Edits to an antibody Fv modeled against the Holliday junction resolvase RecU

The binder covered a mostly helical surface of RecU from Dethiosulfovibrionaceae, formed by a helix near the N terminus, a helical segment near the C terminus and the adjoining loops. Structures and outcomes were all computed, so every effect on binding should be read as a prediction.

Target sequence: MARRGYRFEHEIDRVIAYLGSCGIHGHKNHARRTVDGVFLEGEPFDYEVFSNGKLHCFDAKESKTARWSLKNAKPAQVNALIQCANHGAEAYFLVHFEGSGVRRFDAEQVKAAMAAGKTFLTADEGRPWDWEELTGSRGSRKNTA

Starting design: VH: QVQLQQSDAELVKPGASVKISCKASGYTFTAFEMHWVKQKPEQGLEWIGYINPYDGSTKYNEKFKGKATLTADKSSSTAYMQLNSLTSEDSAVYFCKMQAIGYWGQGTTLTVSS VL: DIVMTQSQKFMSTSLGNRVSVTCKASQNILYLIAWFQQKPGQSPKTLIYSRTKRQSGVPDRFTGSGSGTDFTLTINNVQSEDLAEYFCQQEFDPPYTFGGGTKLEIK

Co-folded model of the target and the binder:
Amino acid sequence: MARRGYRFEHEIDRVIAYLGSCGIHGHKNHARRTVDGVFLEGEPFDYEVFSNGKLHCFDAKESKTARWSLKNAKPAQVNALIQCANHGAEAYFLVHFEGSGVRRFDAEQVKAAMAAGKTFLTADEGRPWDWEELTGSRGSRKNTA
Amino acid sequence: QVQLQQSDAELVKPGASVKISCKASGYTFTAFEMHWVKQKPEQGLEWIGYINPYDGSTKYNEKFKGKATLTADKSSSTAYMQLNSLTSEDSAVYFCKMQAIGYWGQGTTLTVSS
Amino acid sequence: DIVMTQSQKFMSTSLGNRVSVTCKASQNILYLIAWFQQKPGQSPKTLIYSRTKRQSGVPDRFTGSGSGTDFTLTINNVQSEDLAEYFCQQEFDPPYTFGGGTKLEIK
Repeated sequence: MARRGYRFEHEIDRVIAYLGSCGIHGHKNHARRTVDGVFLEGEPFDYEVFSNGKLHCFDAKESKTARWSLKNAKPAQVNALIQCANHGAEAYFLVHFEGSGVRRFDAEQVKAAMAAGKTFLTADEGRPWDWEELTGSRGSRKNTA
Repeated sequence: QVQLQQSDAELVKPGASVKISCKASGYTFTAFEMHWVKQKPEQGLEWIGYINPYDGSTKYNEKFKGKATLTADKSSSTAYMQLNSLTSEDSAVYFCKMQAIGYWGQGTTLTVSS
Repeated sequence: DIVMTQSQKFMSTSLGNRVSVTCKASQNILYLIAWFQQKPGQSPKTLIYSRTKRQSGVPDRFTGSGSGTDFTLTINNVQSEDLAEYFCQQEFDPPYTFGGGTKLEIK
């Protein structure tokens, strides 16, 4: 399914709408305009979800191969997500890999990889993603064994 | 405990309009969408649409655009569905419901009879 | 529109048995499926939402499973009060369509 960022974005949009039906607050950050129409720069990440007393801050990326280029993780995004994590949020990237599905990479993991001079992360280095994590109960279930 | 209490059964003539109510209690009314469903024995269950009581925004099944109009009154925690230009095909039981964490109203029977 | 198919219109079983009601979606709906029970003359009642989560007050003998396009409601230790019709609904993309229903008879 070719490079279609809006396809993965559509999937996320539908999940966020559904979470609203569960009473779970989530939203997608958009470009903001001042009253004079100037776009604000520096949006650090696209999505926020507050579920079971925990804030999730994340950004969505796509890769056509099993290697996610870290060029696509802007330093400003990574640093903003780390700030969220420092205040107790779960902060991560969701990367849709063609052929490998959606994987979660914690912001600290990404920062460490960049500091080590790595230029990519592989799908296997990410955790398999389960959308039910955004609707799950606190501490009642773990998707990893 | 969450309750969705719907208005009483209606018997109406073709061409008329009817307004069915759904009064919510036991939760924060404005925090959840209110959905509406039609049930006929031969056609099963059909989703009509929803209203977001917080901002009044709606989404309709295309089949029901122009037939149904959804509104909400925050002060009374009540959602409404108005059905217009009634025909015998509109005779059904109508439910309000919540998605996901799903509670259902008891249903309102509409009979359109000449 | 997403089509939800319940291929078994009727099912018959005995008390204490295990039955499975299936529902197939015409496209991937992730985990956004709900299951309802409707007894004659009553409104539907939600049994399962988010594929696996039981609604408050629903006995643990009702379980949901599946993924993507293929979903199952399992009723263990069937009781006489389980005589009802069972529906699935996808809650992924509007219009939020229902399956045609499966009527469970208990003999």

Binder residues are marked HC (heavy chain) or LC (light chain) and numbered sequentially along each chain, not by an antibody scheme. Each step was made on the incumbent, the best design up to that point, and compared with it.

Step 1 was LC p.Ser50Val, in CDR-L2, where the serine hydrogen-bonded to target Tyr18 through both backbone and side chain. The edit was computed to be unfavorable and was dropped. The variant could not be placed reliably on the target. Valine lacks a hydroxyl and adds branched bulk, either of which may have disturbed the fit against the tyrosine.

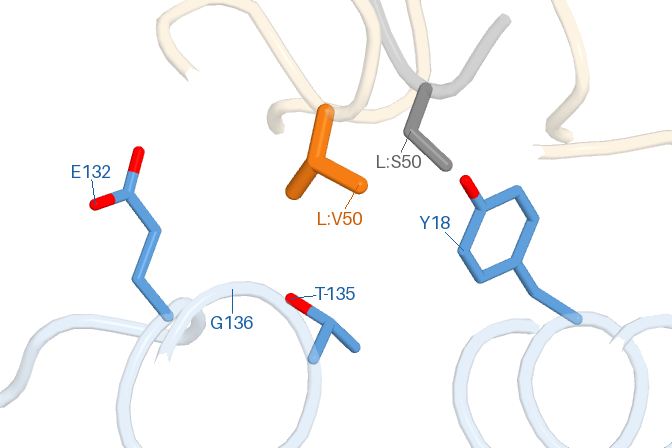
LC p.Ser50Val near target Tyr18, Glu132 and Thr135, with the old side chain gray, the new one orange and target residues blue. These views use one predicted model apiece and draw its polar contacts as dashes; only those that persist from model to model count as bonds in the text.

Step 2 was LC p.Tyr31Phe + p.Thr52Ser. In CDR-L1, LC Tyr31 lay against target Trp131, Glu132 and Thr135, while LC Thr52 in CDR-L2 only grazed Glu132. Predicted affinity rose, and the pair entered the incumbent. LC Phe31 kept the tyrosine's contacts and also reached target Tyr18, LC Ser52 hydrogen-bonded to target Glu132, and LC Arg51 gained a salt bridge to target Asp130. A ring without a hydroxyl may suit this largely nonpolar patch, although the two effects were not separated.

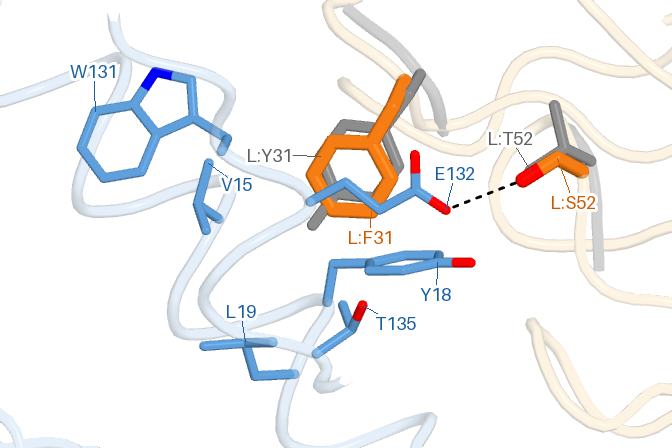
LC p.Tyr31Phe + p.Thr52Ser with target Tyr18, Trp131, Glu132 and Thr135.

Step 3, LC p.Phe92Ala, altered a CDR-L3 residue that rested on target Arg14 and hydrogen-bonded to it through the backbone. The variant was predicted to bind much more weakly and was discarded. Its position on the target was uncertain. Alanine can still form the backbone bond, so the likely loss was the ring's flat surface against the arginine.

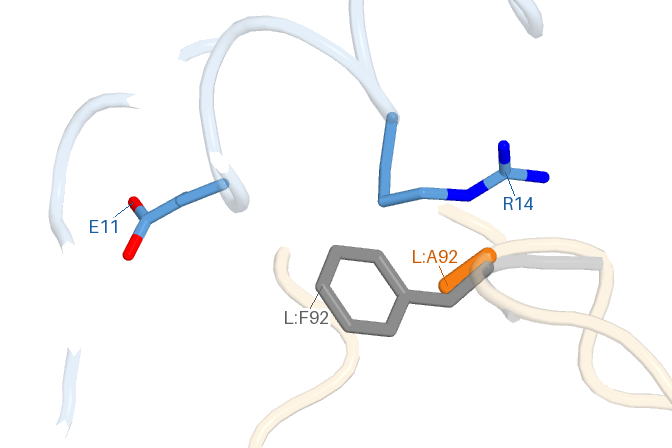
LC p.Phe92Ala, laid onto the earlier design's pose, with target Glu11 and Arg14.

Step 4 combined LC p.Phe92Trp + p.Asp93Thr. Both original residues engaged target Arg14, the phenylalanine by packing and a backbone hydrogen bond, the aspartate by a salt bridge. This design scored far below the incumbent, and no dependable binding mode emerged. Threonine removed the charge pairing and tryptophan enlarged the ring, so either could have been responsible.

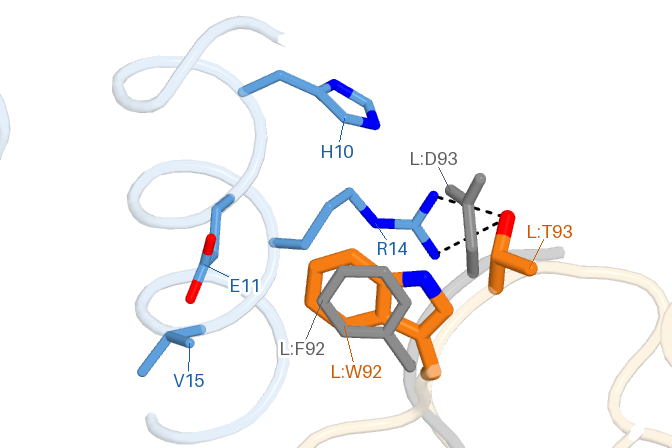
LC p.Phe92Trp + p.Asp93Thr with target His10, Glu11, Arg14 and Val15.

In step 5, LC p.Leu32Asn + p.Phe92Val replaced the CDR-L1 leucine touching target Tyr18 and the ring covering target Arg14. Predicted affinity fell sharply, and neither edit was kept. The modeled complex was too uncertain to assign contacts. Putting a polar amide against the tyrosine and removing the ring from the arginine could each have cost nonpolar packing.

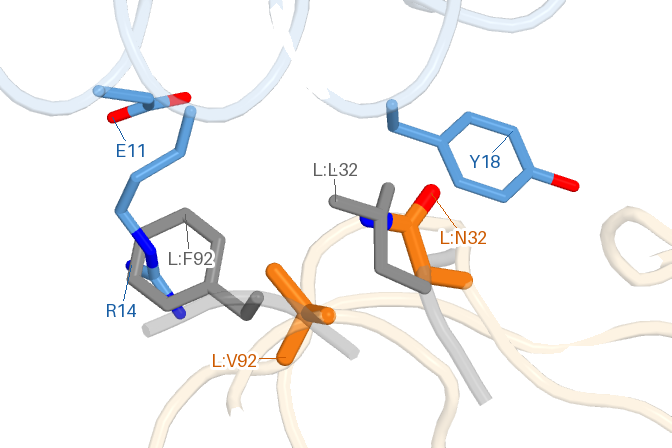
LC p.Leu32Asn + p.Phe92Val with target Glu11, Arg14 and Tyr18.

Step 6 was LC p.Phe92Tyr, again changing the ring that lay on target Arg14. The variant was predicted to bind more tightly and became the incumbent. Tyrosine retained both the packing and the backbone hydrogen bond. No new contact explained the gain, although a hydroxyl on the same six-membered ring may be better suited to these charged surroundings.

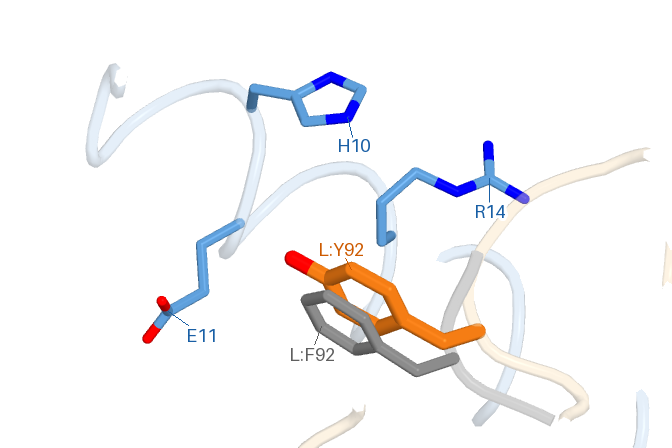
LC p.Phe92Tyr with target His10, Glu11 and Arg14.

Step 7 paired LC p.Leu30Ile + p.Asp93Asn. The CDR-L1 leucine contacted target Glu11 and Trp131, and the aspartate formed the salt bridge to target Arg14. The combination was computed to be strongly unfavorable and was set aside. It yielded no trustworthy placement. Asparagine keeps the shape of aspartate without its charge, which suggested, as in step 4, that the salt bridge mattered. Isoleucine's branching nearer the backbone could also have contributed.

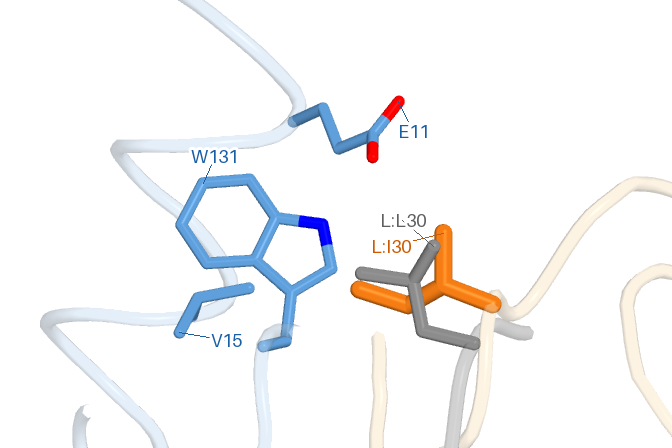
LC p.Leu30Ile, shown with target Glu11, Val15 and Trp131.

Step 8 was HC p.Phe32Tyr + LC p.Glu91Thr. The CDR-H1 phenylalanine sat over target Ser21 and Gly23, and the CDR-L3 glutamate lay along target Tyr18. Together the edits were expected to hurt binding badly, so the incumbent stood. The model did not settle on a credible arrangement. The added hydroxyl may have crowded the end of the target helix, or the shorter threonine may have fallen short of Tyr18.

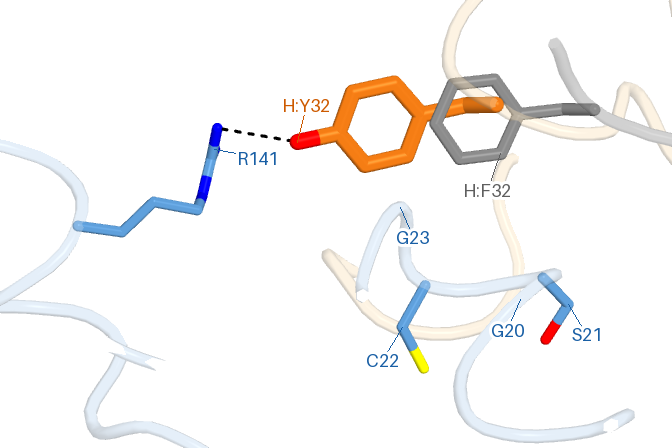
HC p.Phe32Tyr, shown with target Gly20, Ser21, Cys22 and Gly23.

Step 9, LC p.Ser50His, returned to the serine hydrogen-bonded to target Tyr18. The variant scored well below the incumbent and could not be positioned with confidence. Histidine can form hydrogen bonds but is much larger than serine. Taken with the valine result, this pointed to a tight space suited to a small hydroxyl-bearing side chain.

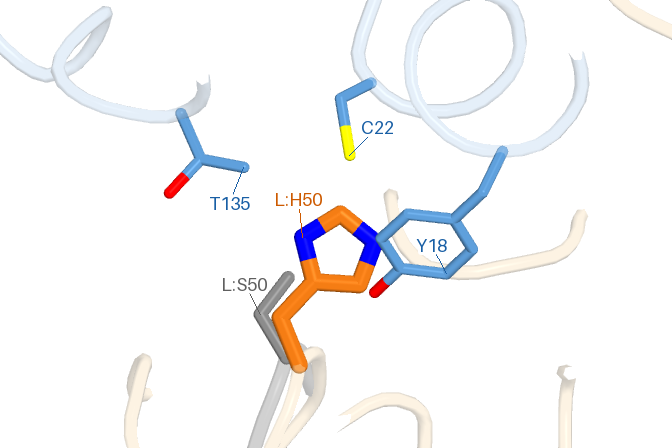
LC p.Ser50His, laid onto the earlier design's pose, with target Tyr18, Cys22 and Thr135.

Step 10 was HC p.Ala31Lys + LC p.Arg51Lys. The CDR-H1 alanine had no consistent contact with the target, whereas the CDR-L2 arginine formed a salt bridge with target Glu132. The pair was computed to be favorable and was carried forward. LC Lys51 preserved that bridge, and HC Lys31 still had no steady partner. LC Ser50 now also packed against target Tyr18 and LC Asp93 hydrogen-bonded to target His10, while LC Ser52 lost its bond to Glu132. A small resettling of the interface may explain the gain, which could not be credited to either lysine alone.

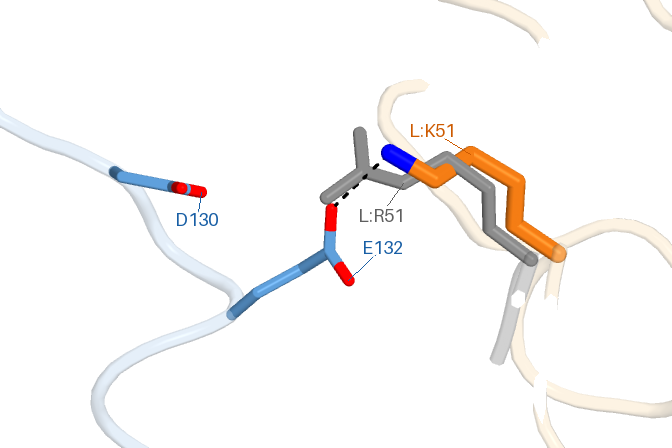
LC p.Arg51Lys, shown with target Asp130 and Glu132.

Step 11 introduced LC p.Lys51Asn + p.Tyr96Asp. The lysine paired with target Glu132, and the CDR-L3 tyrosine, initially hydrogen-bonded to target Arg14, by then only brushed it. Predicted affinity fell, and both edits were dropped. LC Asn51 touched and hydrogen-bonded to Glu132, but LC Asp96 found no lasting contact. The binder shifted, bringing HC Gln99 against target Tyr18 and Ser21 and undoing the LC Ser50 packing and LC Asp93 hydrogen bond gained in step 10. A neutral amide was probably a poor substitute for the salt bridge, though the lost tyrosine may also have counted.

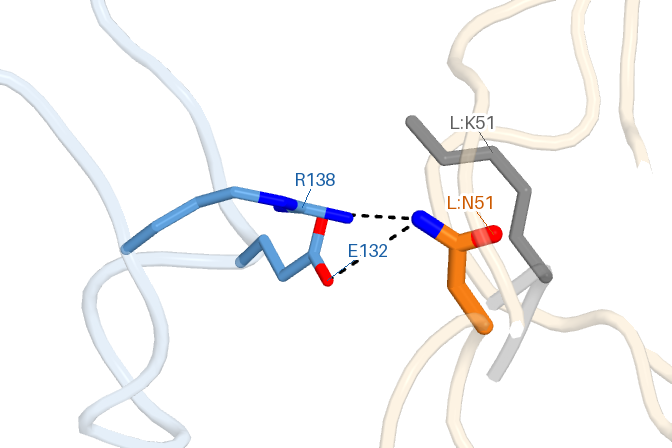
LC p.Lys51Asn, shown with target Glu132 and Arg138.

Step 12 was HC p.Gln99Tyr, at a CDR-H3 glutamine in marginal contact with target Ser21. The edit was expected to hurt binding substantially and was not retained. The tyrosine packed against Ser21, but HC Phe32 lost target Gly23 and HC Ile101 lost target Cys22. The bulky ring apparently made its own contact at the expense of its neighbors.

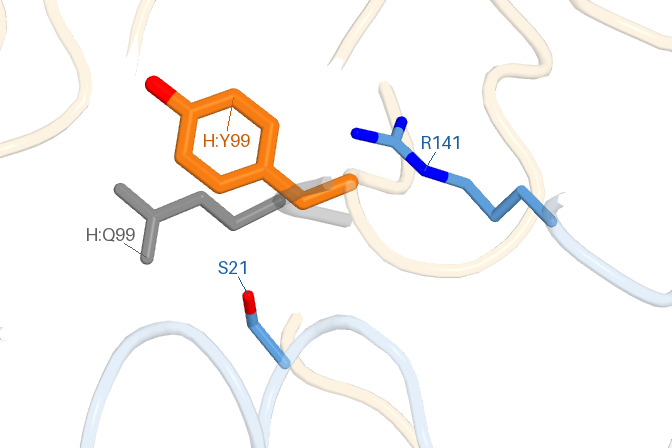
HC p.Gln99Tyr with target Ser21 and Arg141.

In step 13, LC p.Phe31Asn replaced the ring spanning target Tyr18, Trp131, Glu132 and Thr135. This design was predicted to bind far more weakly than the incumbent. The asparagine only skimmed Glu132, and the binder moved. HC Phe32 exchanged target Ser21 for Cys22, HC Glu33 and HC Gln99 met Ser21, HC Ala100 lost Ser21, and HC Ile101 lost Cys22. The aromatic ring therefore seemed to anchor the whole binder by bridging the two helical segments.

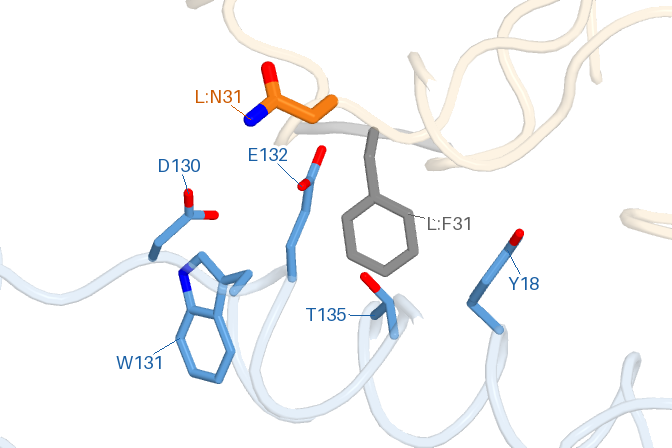
LC p.Phe31Asn with target Tyr18, Trp131, Glu132 and Thr135.

Step 14 was HC p.Tyr103His + LC p.Tyr92Trp. The CDR-H3 tyrosine had no regular target contact, and the CDR-L3 tyrosine rested on target Arg14. Predicted affinity fell steeply, and the incumbent was unchanged. The binding geometry was left unresolved. Tryptophan at LC 92 had also fared poorly in step 4 and may be too large there, but it was never tested alone.

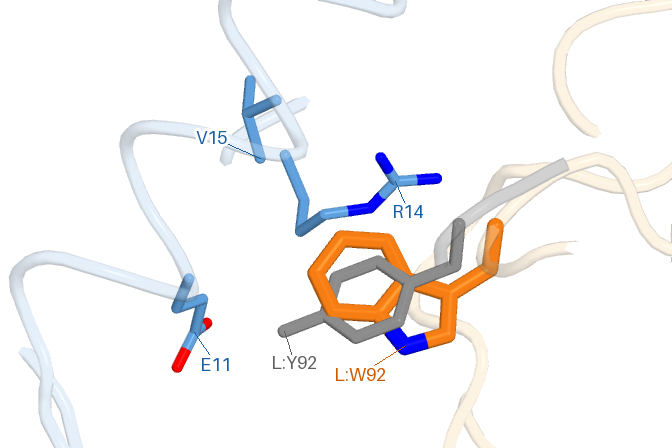
LC p.Tyr92Trp, shown with target Glu11, Arg14 and Val15.

Step 15 was LC p.Tyr92His + p.Pro94Leu, replacing the ring on target Arg14 and a CDR-L3 proline at the fringe of the same residue. The variant scored far below the incumbent and was discarded. No reliable complex was obtained. The smaller, more polar histidine may have covered the arginine less well, and losing the proline may have loosened the loop.

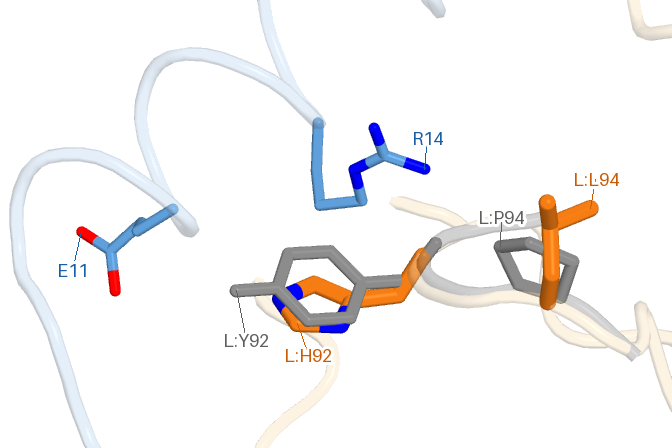
LC p.Tyr92His + p.Pro94Leu, laid onto the earlier design's pose, with target Glu11 and Arg14.

The best design overall was the one from step 10, carrying HC p.Ala31Lys + LC p.Tyr31Phe + LC p.Arg51Lys + LC p.Thr52Ser + LC p.Phe92Tyr. It was predicted to bind much more tightly than the starting design, and its interface was modeled with confidence.

Final design: VH: QVQLQQSDAELVKPGASVKISCKASGYTFTKFEMHWVKQKPEQGLEWIGYINPYDGSTKYNEKFKGKATLTADKSSSTAYMQLNSLTSEDSAVYFCKMQAIGYWGQGTTLTVSS VL: DIVMTQSQKFMSTSLGNRVSVTCKASQNILFLIAWFQQKPGQSPKTLIYSKSKRQSGVPDRFTGSGSGTDFTLTINNVQSEDLAEYFCQQEYDPPYTFGGGTKLEIK

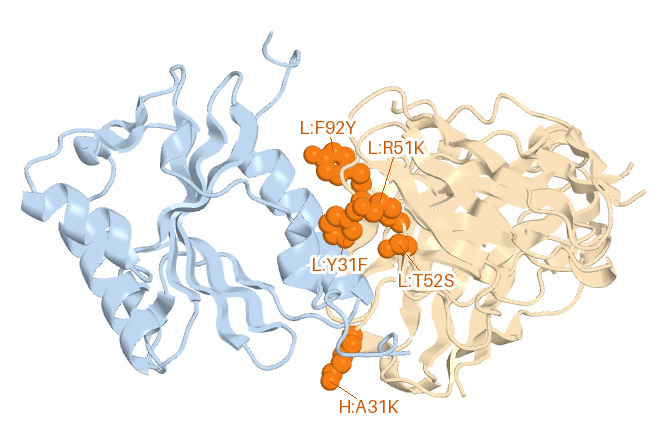
The whole final complex, with the target pale blue, the binder pale orange and side chains that differ from the start as orange spheres.

The predictions favored an interface carried mainly by the light chain. Target Tyr18 and Trp131 called for an aromatic ring at LC 31, with phenylalanine in the best design, flanked by LC Leu30 and LC Leu32. Tyr18 was also best served by a small hydrogen-bonding serine at LC 50. Target Arg14 favored a six-membered ring at LC 92, tyrosine over phenylalanine, and probably a negative charge at LC 93. Target Glu132 appeared to prefer a positive partner at LC 51. HC Phe32, HC Ala100 and HC Ile101 supplied nonpolar cover for target Ser21, Cys22 and Gly23.

Single edits argued against larger residues at LC 50, a bulky ring at HC 99, and removing the rings at LC 31 or LC 92. On the weaker evidence of paired edits, the predictions also disfavored tryptophan or histidine at LC 92 and neutralizing either salt bridge.